# Designing a minibinder for the flagellar secretion chaperone FliS

Target, FliS from Gammaproteobacteria: MSNSSLQQYRNVQAQSALEGASPHKLISMLLEGLLGNLAAAKGGVERNESSLKGEKLGRAIAIIDNLRASLDLDQGGEVAVNLRDLYDYMEPRLLKANMDNDVAIIDEVVALVRGIKEAWDAIPPDQQAPLEETGTASPGEAF

Starting minibinder: SDERVLKLYVFVNGEEDSAAAGEGVRDALKGLDPGLARLKRRDPEVFERFARVVRDVRRRVPGR

Folding the sequences together gives this model.
């Protein structure tokens, strides 16, 4: 695809996200992107497209890194610890999936991510409103 | 702002793989985070449903 197609797509997605730009929506976008990259990596394995597989698994790991880095372990309690443990489990599994071309490992991680995303997206919209003038990292955002 | 959302979208979709894009995403998440602690205070039943599902997912994987 050309750069102008990318630019148009970015503009449309940014405008839509801006109108509902809450921390909840941004995390939902990260989780959705993680699932999308995992699906693409699985397709790459199935079609023997090693470069595509490696690219998509690497991107999935980078998204997981960002989700983990956003956790506040001091204030997030059990939920933040459980999410950190899940993210810490997923990364070595995806490295192994890349090494072994193992679609079942990708499916395992997809199931874990789907569980988190479904729970996250089930949070009612009135609880998704952003904090006005918040200045610092969130307490206990177990993303 | 529009820039933060755009950086997140680009990062997720792999159109720009620079370390700066990833750094921008982390900064945006820190600046926008209302927190599950806020959810817990406002609606503990919703918080507990989320926490329960996360706990259930966590138990599917081996302990440390």
């Amino acid at each position: 695809m050309s750069n102008s197609s990318l630019q148009q797509y970015r503009n449309v997605q940014a405008q839509s996200a801006l109108e509902g730009a809450s921390p909840h929506k941004l995390i939902s976008m990260l989780l959705e992107g993680l699932l999308g990259n995992l699906a693409a990596a699985k397709g790459g394995v199935e079609r023997n497209e090693s470069s595509l597989k490696g690219e998509k698994l690497g991107r999935a790991i980078a998204i997981i890194d960002n989700l983990r880095a956003s956790l506040d372990l001091d204030q997030g309690g059990e939920v933040a610890v459980n999410l950190r443990d899940l993210y810490d489990y997923m990364e070595p599994r995806l490295l192994k999936a890349n090494m072994d071309n193992d679609v079942a490992i990708i499916d395992e991680v997809v199931a874990l991510v789907r569980g988190i995303k479904e729970a996250w997206d089930a949070i009612p919209p009135d609880q998704q409103a952003p904090l006005e003038e918040t200045g610092t990292a969130s307490p206990g955002e177990a993303f | 702002s529009d820039e933060r959302v755009l950086k997140l979208y680009v990062f997720v979709n792999g159109e720009e793989d620079s370390a700066a894009a990833g750094e921008g995403v982390r900064d945006a998440l820190k600046g926008l985070d209302p927190g599950l602690a806020r959810l817990k205070r406002r609606d503990p039943e919703v918080f507990e449903r989320f926490a329960r599902v996360v706990r259930d997912v966590r138990r599917r994987v081996p302990g440390r």

The site is mostly helical. The 64-residue binder lays helix 1 against the target's L26, L30 and I63, helix 2 against I27, S70 and W120, and helix 3 against V79, L86 and A119.

Nothing here has been made or tested; structures and binding outcomes alike are predictions. Each step makes swaps in the template, the best binder so far.

## Step 1

Problem: Good or bad for binding: L to F at position 32 with V to K at 61?

Solution: Very bad, by prediction. The template's L32 touches target P23 and L26, and its V61 touches L86, Y89 and L112. A bulky ring or a charge may suit these nonpolar patches poorly, but the variant cannot be placed reliably, so the cause stays open.

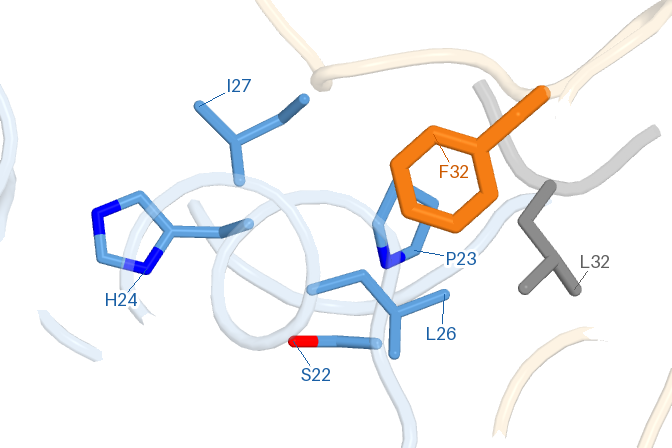
L to F at 32, overlaid on the template's pose near target P23, L26 and I27, with the old side chain gray, the new orange and target residues blue. In every panel, a dashed line is a polar contact in that particular model; some don't hold up in repeat predictions, and the text doesn't count them.

## Step 2

Problem: True or false: A to V at position 28 with L to M at 32 would cost some binding.

Solution: False; predicted binding rises greatly. Binder V28 reaches target L26, where alanine has no lasting contact, and residue 32 trades P23 and L26 for I27 and W120 as the binder shifts. Together the swaps probably fill this hydrophobic surface better. This becomes the template.

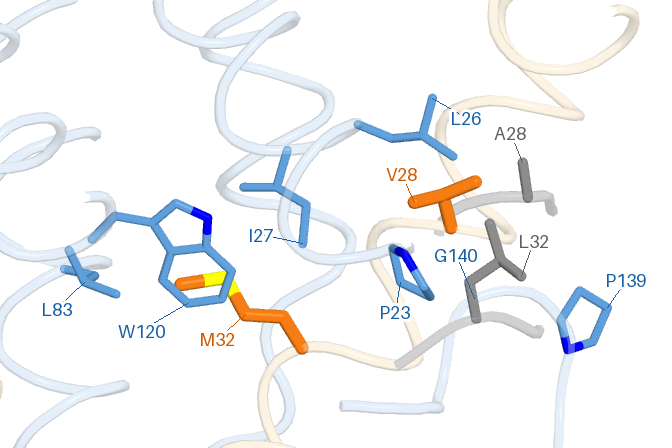
A to V at 28 and L to M at 32, with the old binder overlaid on the new pose, near target L26, I27 and W120.

## Step 3

Problem: Can a variant with V to A at position 5, D to E at 27, L to Q at 39 and V to W at 46 out-bind the template?

Solution: No, it is predicted to fall far short. Binder residue 5 loses its backbone hydrogen bond to target Y9, and residue 39 loses Q127. The binder moves, and although its W46 reaches target W120 and I123, that apparently does not compensate. No swap can be blamed alone.

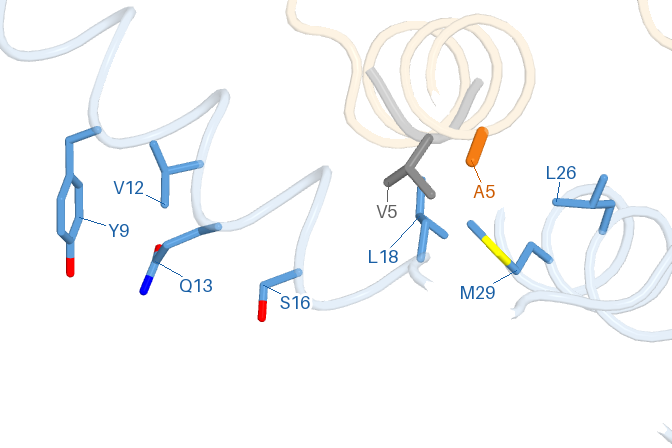
V to A at 5, near target Y9, Q13 and L18.

## Step 4

Problem: Good or bad for binding: V to I at position 28?

Solution: Neither, in the model. Both side chains rest on target L26, so the extra carbon seems to add little. The template keeps valine.

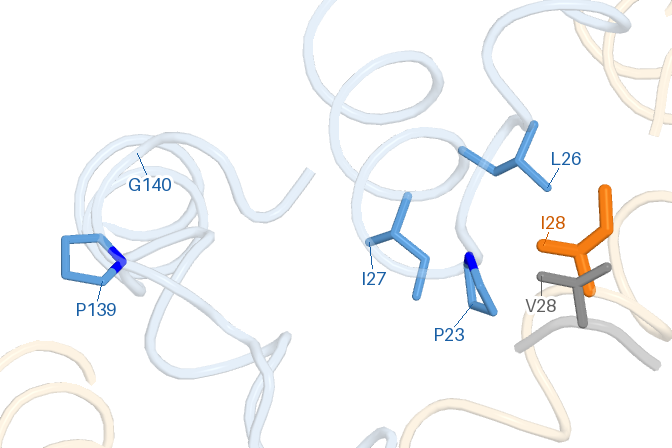
V to I at 28, near target P23, L26 and I27.

## Step 5

Problem: True or false: D to N at position 33 with F to Y at 50 would weaken binding.

Solution: False; predicted binding is retained. Binder residue 33 moves its hydrogen bond from the backbone of target D72 to that of S70. Tyrosine keeps phenylalanine's contacts with target V79, A119, W120 and I123, suggesting either ring fits. The template stands.

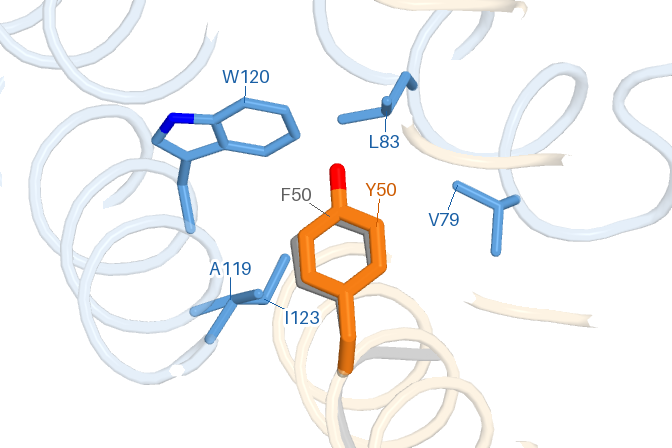
F to Y at 50, among target V79, A119, W120 and I123.

## Step 6

Problem: Can S to V at position 1, L to A at 8, G to D at 31 and G to I at 35 together beat the template?

Solution: No, computed binding drops. In a shifted pose, binder V1, D31 and I35 all gain contacts, but A8 loses leucine's hold on target L26, M29 and L30. That loss may outweigh the gains, though this step cannot separate them.

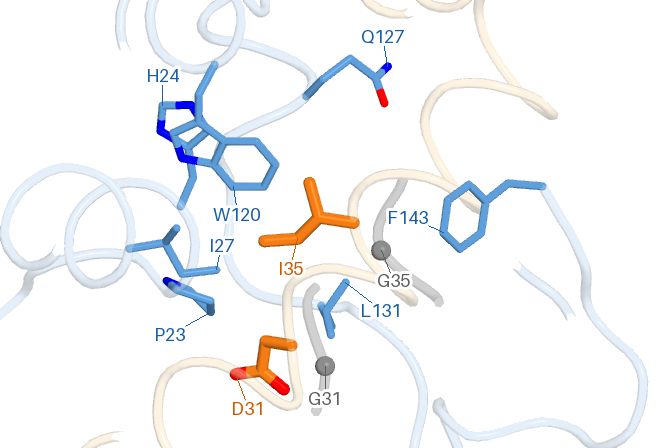
G to I at 35 and G to D at 31, near target P23, H24, W120 and L131.

## Step 7

Problem: Good or bad for binding: L to M at position 29, K to R at 30, D to K at 43 and R to P at 58?

Solution: Very bad, as modelled, with no trustworthy pose to inspect. The template's R58 forms a salt bridge with target D85. Proline cannot do this and tends to break helices, making it a plausible but unproven culprit.

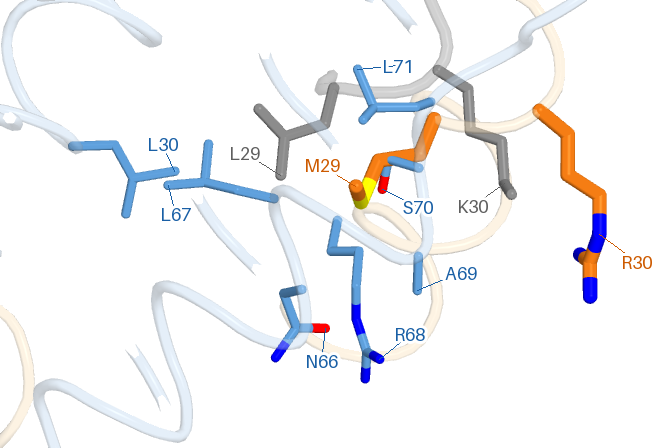
L to M at 29 and K to R at 30, overlaid on the template's pose near target L30, L67 and S70.

## Step 8

Problem: True or false: F to Q at position 11 would cost some binding.

Solution: True, and the predicted loss is large. Binder F11 lies against target L30, A62, I63 and N66. Glutamine keeps only the backbone hydrogen bond to target R59, and the binder shifts. The ring probably anchors helix 1 in a way a flexible, polar side chain cannot.

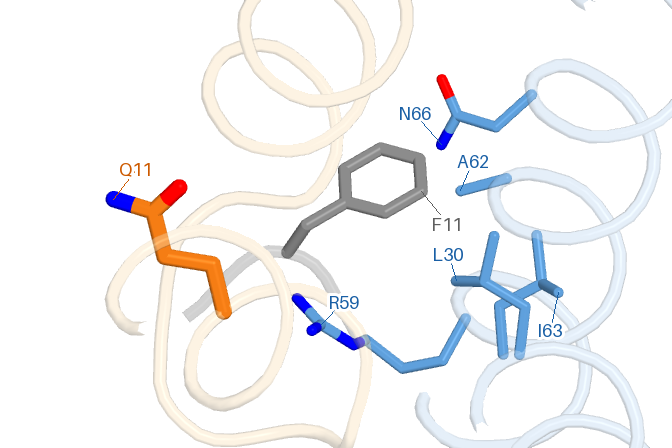
F to Q at 11, among target L30, R59, A62, I63 and N66.

## Step 9

Problem: Can a variant with D to S at position 33 and G to W at 35 out-bind the template?

Solution: No, the prediction is a tie. Unlike glycine, binder W35 spreads across target P23, H24, W120 and I123, while S33 loses aspartate's hydrogen bond to the target's D72 backbone. Gain and loss may cancel, or neither may matter much. Neither swap is kept.

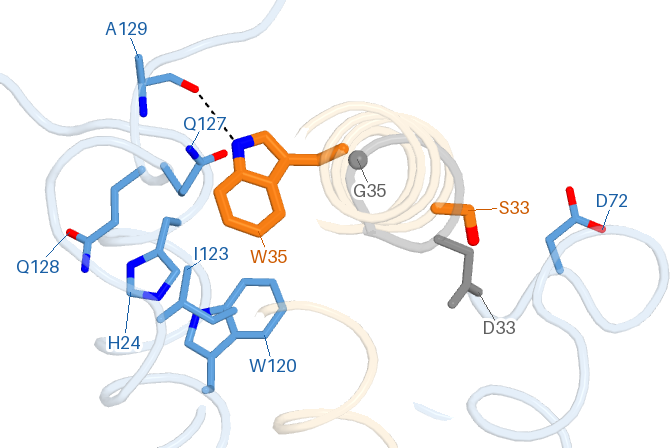
G to W at 35 and D to S at 33, near target H24, D72, W120 and A129.

## Step 10

Problem: Good or bad for binding: S to V at position 1, Y to L at 9, V to L at 12 and G to W at 14?

Solution: Bad, by a wide computed margin. Binder residue 12 loses target G33 and its backbone hydrogen bond to N37, and binder residue 9 lets go of the target's Y9. The other swaps gain no firm contact. Together they appear to unseat helix 1.

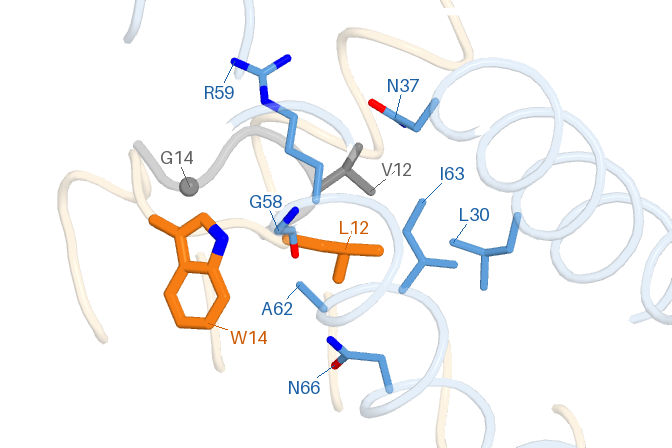
V to L at 12 and G to W at 14, near target L30, N37 and R59.

## Step 11

Problem: True or false: D to T at position 33 would weaken binding.

Solution: False; binding is expected to stay about level. Threonine still touches target D72 and Q75 but lacks aspartate's hydrogen bond, which suggests that bond is dispensable. The template is unchanged.

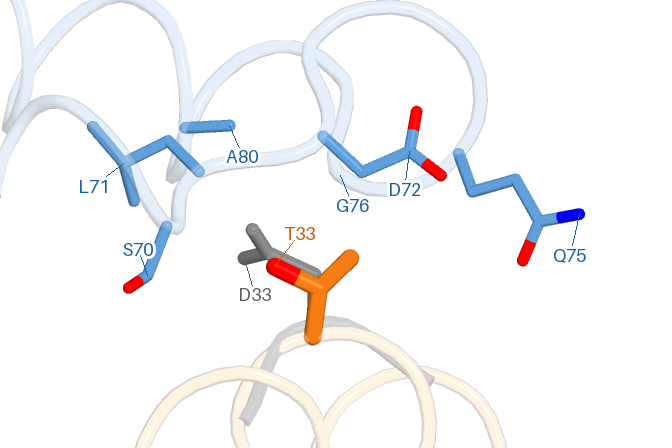
D to T at 33, near target D72, Q75 and G76.

## Step 12

Problem: Can the variant with D to I at position 33 out-bind the template?

Solution: Yes, it is predicted to. Isoleucine gives up the hydrogen bond but keeps target D72, Q75 and G76 and adds L71. It probably covers this patch better than the more polar aspartate, asparagine, serine or threonine. The template now carries I33.

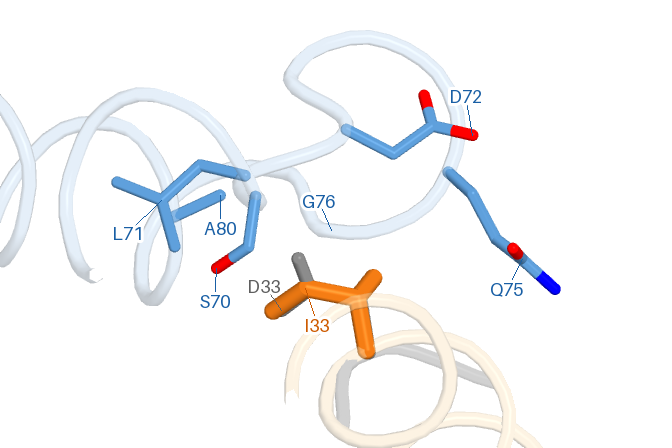
D to I at 33, near target L71, D72, Q75 and G76.

## Step 13

Problem: Good or bad for binding: G to E at position 35?

Solution: Bad, in the model. Where glycine has no stable partner, glutamate meets target W120 and hydrogen-bonds to the A129 backbone. Binder L29, however, loses target I27 and S70, so in this template the new contacts may come at the expense of helix 2's fit.

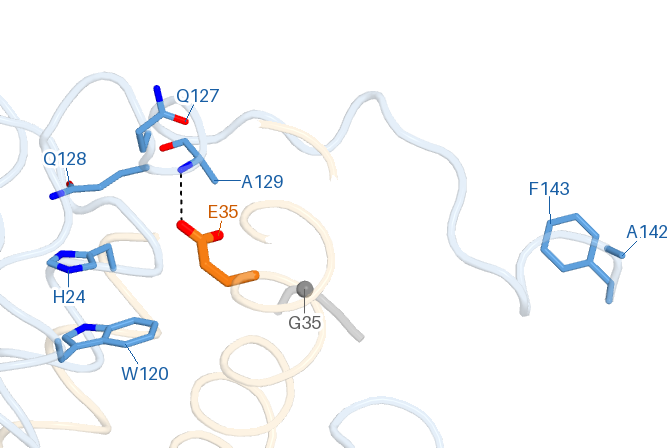
G to E at 35, near target W120 and A129.

## Step 14

Problem: True or false: S to M at position 18 with R to L at 26 would cost some binding.

Solution: True; predicted binding falls sharply. Binder M18 gains target R59 and A62, but residue 26 trades its hydrogen bond to N66 for contact with A69 and S70. Losing that polar link may matter, though neither swap is tried alone.

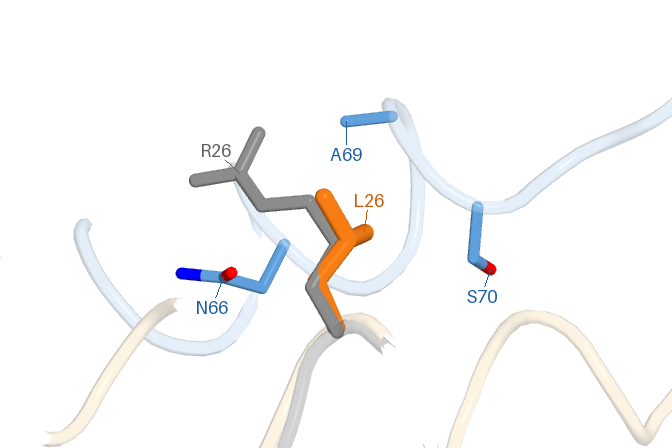
R to L at 26, near target N66, A69 and S70.

## Step 15

Problem: Can S to D at position 18, G to F at 31, P to L at 34 and R to Y at 58 together beat the template?

Solution: No, modelled binding falls short. Binder Y58 keeps arginine's neighbors but loses the salt bridge to target D85, and residue 34 loses Q75. A new salt bridge from binder D18 to target R59 apparently cannot offset the combined losses.

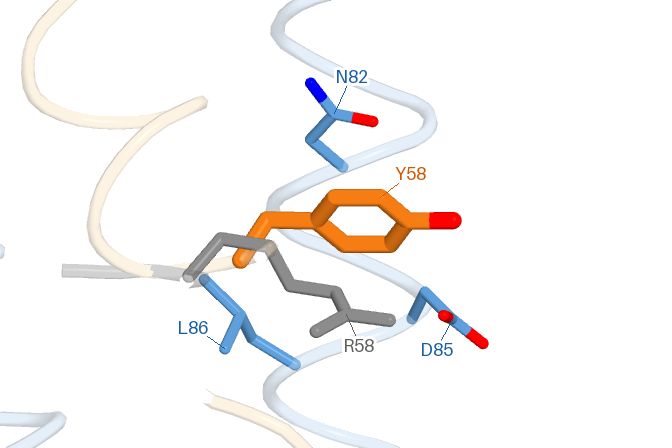
R to Y at 58, beside target N82, D85 and L86.

## Step 16

Problem: Good or bad for binding: V to F at position 5, L to V at 8, G to R at 35 and L to Q at 39?

Solution: Very bad, by prediction. Binder F5 and V8 both contact target L26 and M29, and binder R35 gains a salt bridge to D126, while residue 39 loses target Q127. These mixed changes do not explain so large a drop.

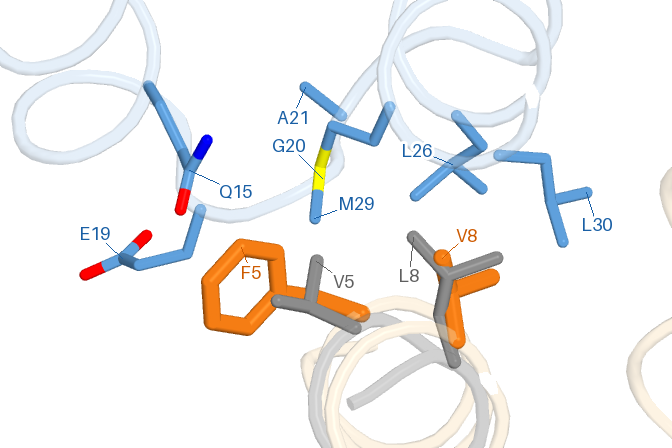
V to F at 5 and L to V at 8, near target Q15, L26, M29 and L30.

## Step 17

Problem: True or false: L to A at position 8, alone, would weaken binding.

Solution: True, some computed binding is lost. Alanine gives up leucine's contacts with target M29 and L30, the pose moves, and binder F11 loses L30 and N66. In this template, the smaller side chain probably leaves helix 1 less well supported.

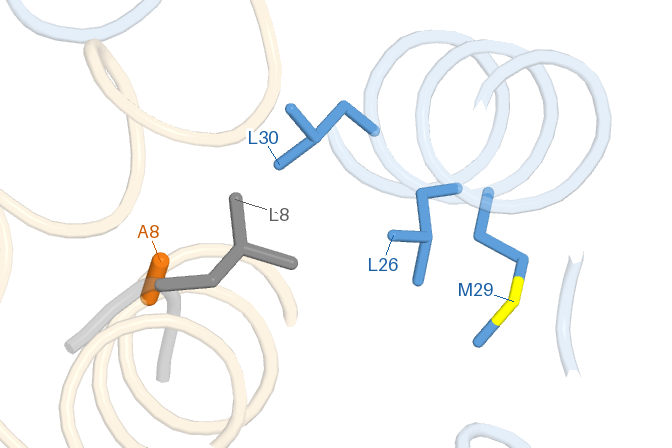
L to A at 8, near target L26, M29 and L30.

## Step 18

Problem: Can a variant with L to A at position 8, G to E at 22, L to A at 29 and G to E at 35 out-bind the template?

Solution: Yes, predicted binding improves, and all four swaps are kept. Binder E22 gains a hydrogen bond to target N66. Binder A29 sheds most of leucine's contacts but keeps target L67 and gains a backbone hydrogen bond to S70. Binder E35 again meets target W120 and A129, while A8 only grazes M29 and L30.

The swaps at 8 and 35 each hurt alone, so context matters. Perhaps a smaller residue 29 lets helix 2 settle where both glutamates are useful, but no variant isolates this.

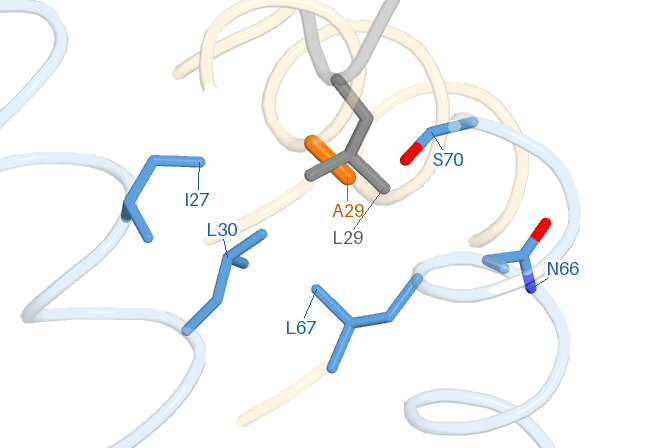
L to A at 29, among target I27, L30, N66, L67 and S70.

## What FliS wants from a binder

The best design comes from step 18 and is predicted to bind far better than the start. It carries A8, E22, V28, A29, M32, I33 and E35.

Final sequence: SDERVLKAYVFVNGEEDSAAAEEGVRDVAKGMIPELARLKRRDPEVFERFARVVRDVRRRVPGR

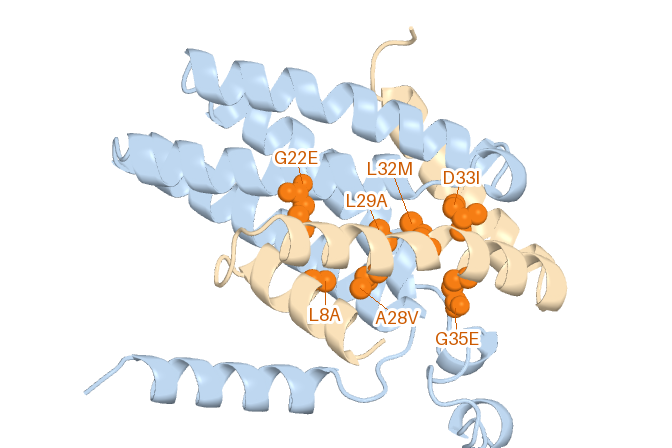
The final complex, with the target pale blue, the binder pale orange and side chains that differ from the start as orange spheres.

On helix 1, the predictions favor a nonpolar ring at position 11, against target A62 and I63. On helix 2, they favor valine or isoleucine at 28 against target L26, together with methionine at 32 against I27 and W120, and isoleucine at 33 against L71. On helix 3, either phenylalanine or tyrosine appears to serve at 50, while binder V57 and the nearby V61 cover target L86 and L112.

Around this hydrophobic core, the favored design pairs binder E22 and R26 with target N66, and binder R58 with target D85. Variants replacing either arginine fare worse, though always alongside other swaps.

The predictions argue against glutamine at 11, and against alanine at 8 or glutamate at 35 as lone swaps. They also caution against adding bulk just to gain contacts, since a side chain that touches more of FliS may loosen the fit elsewhere.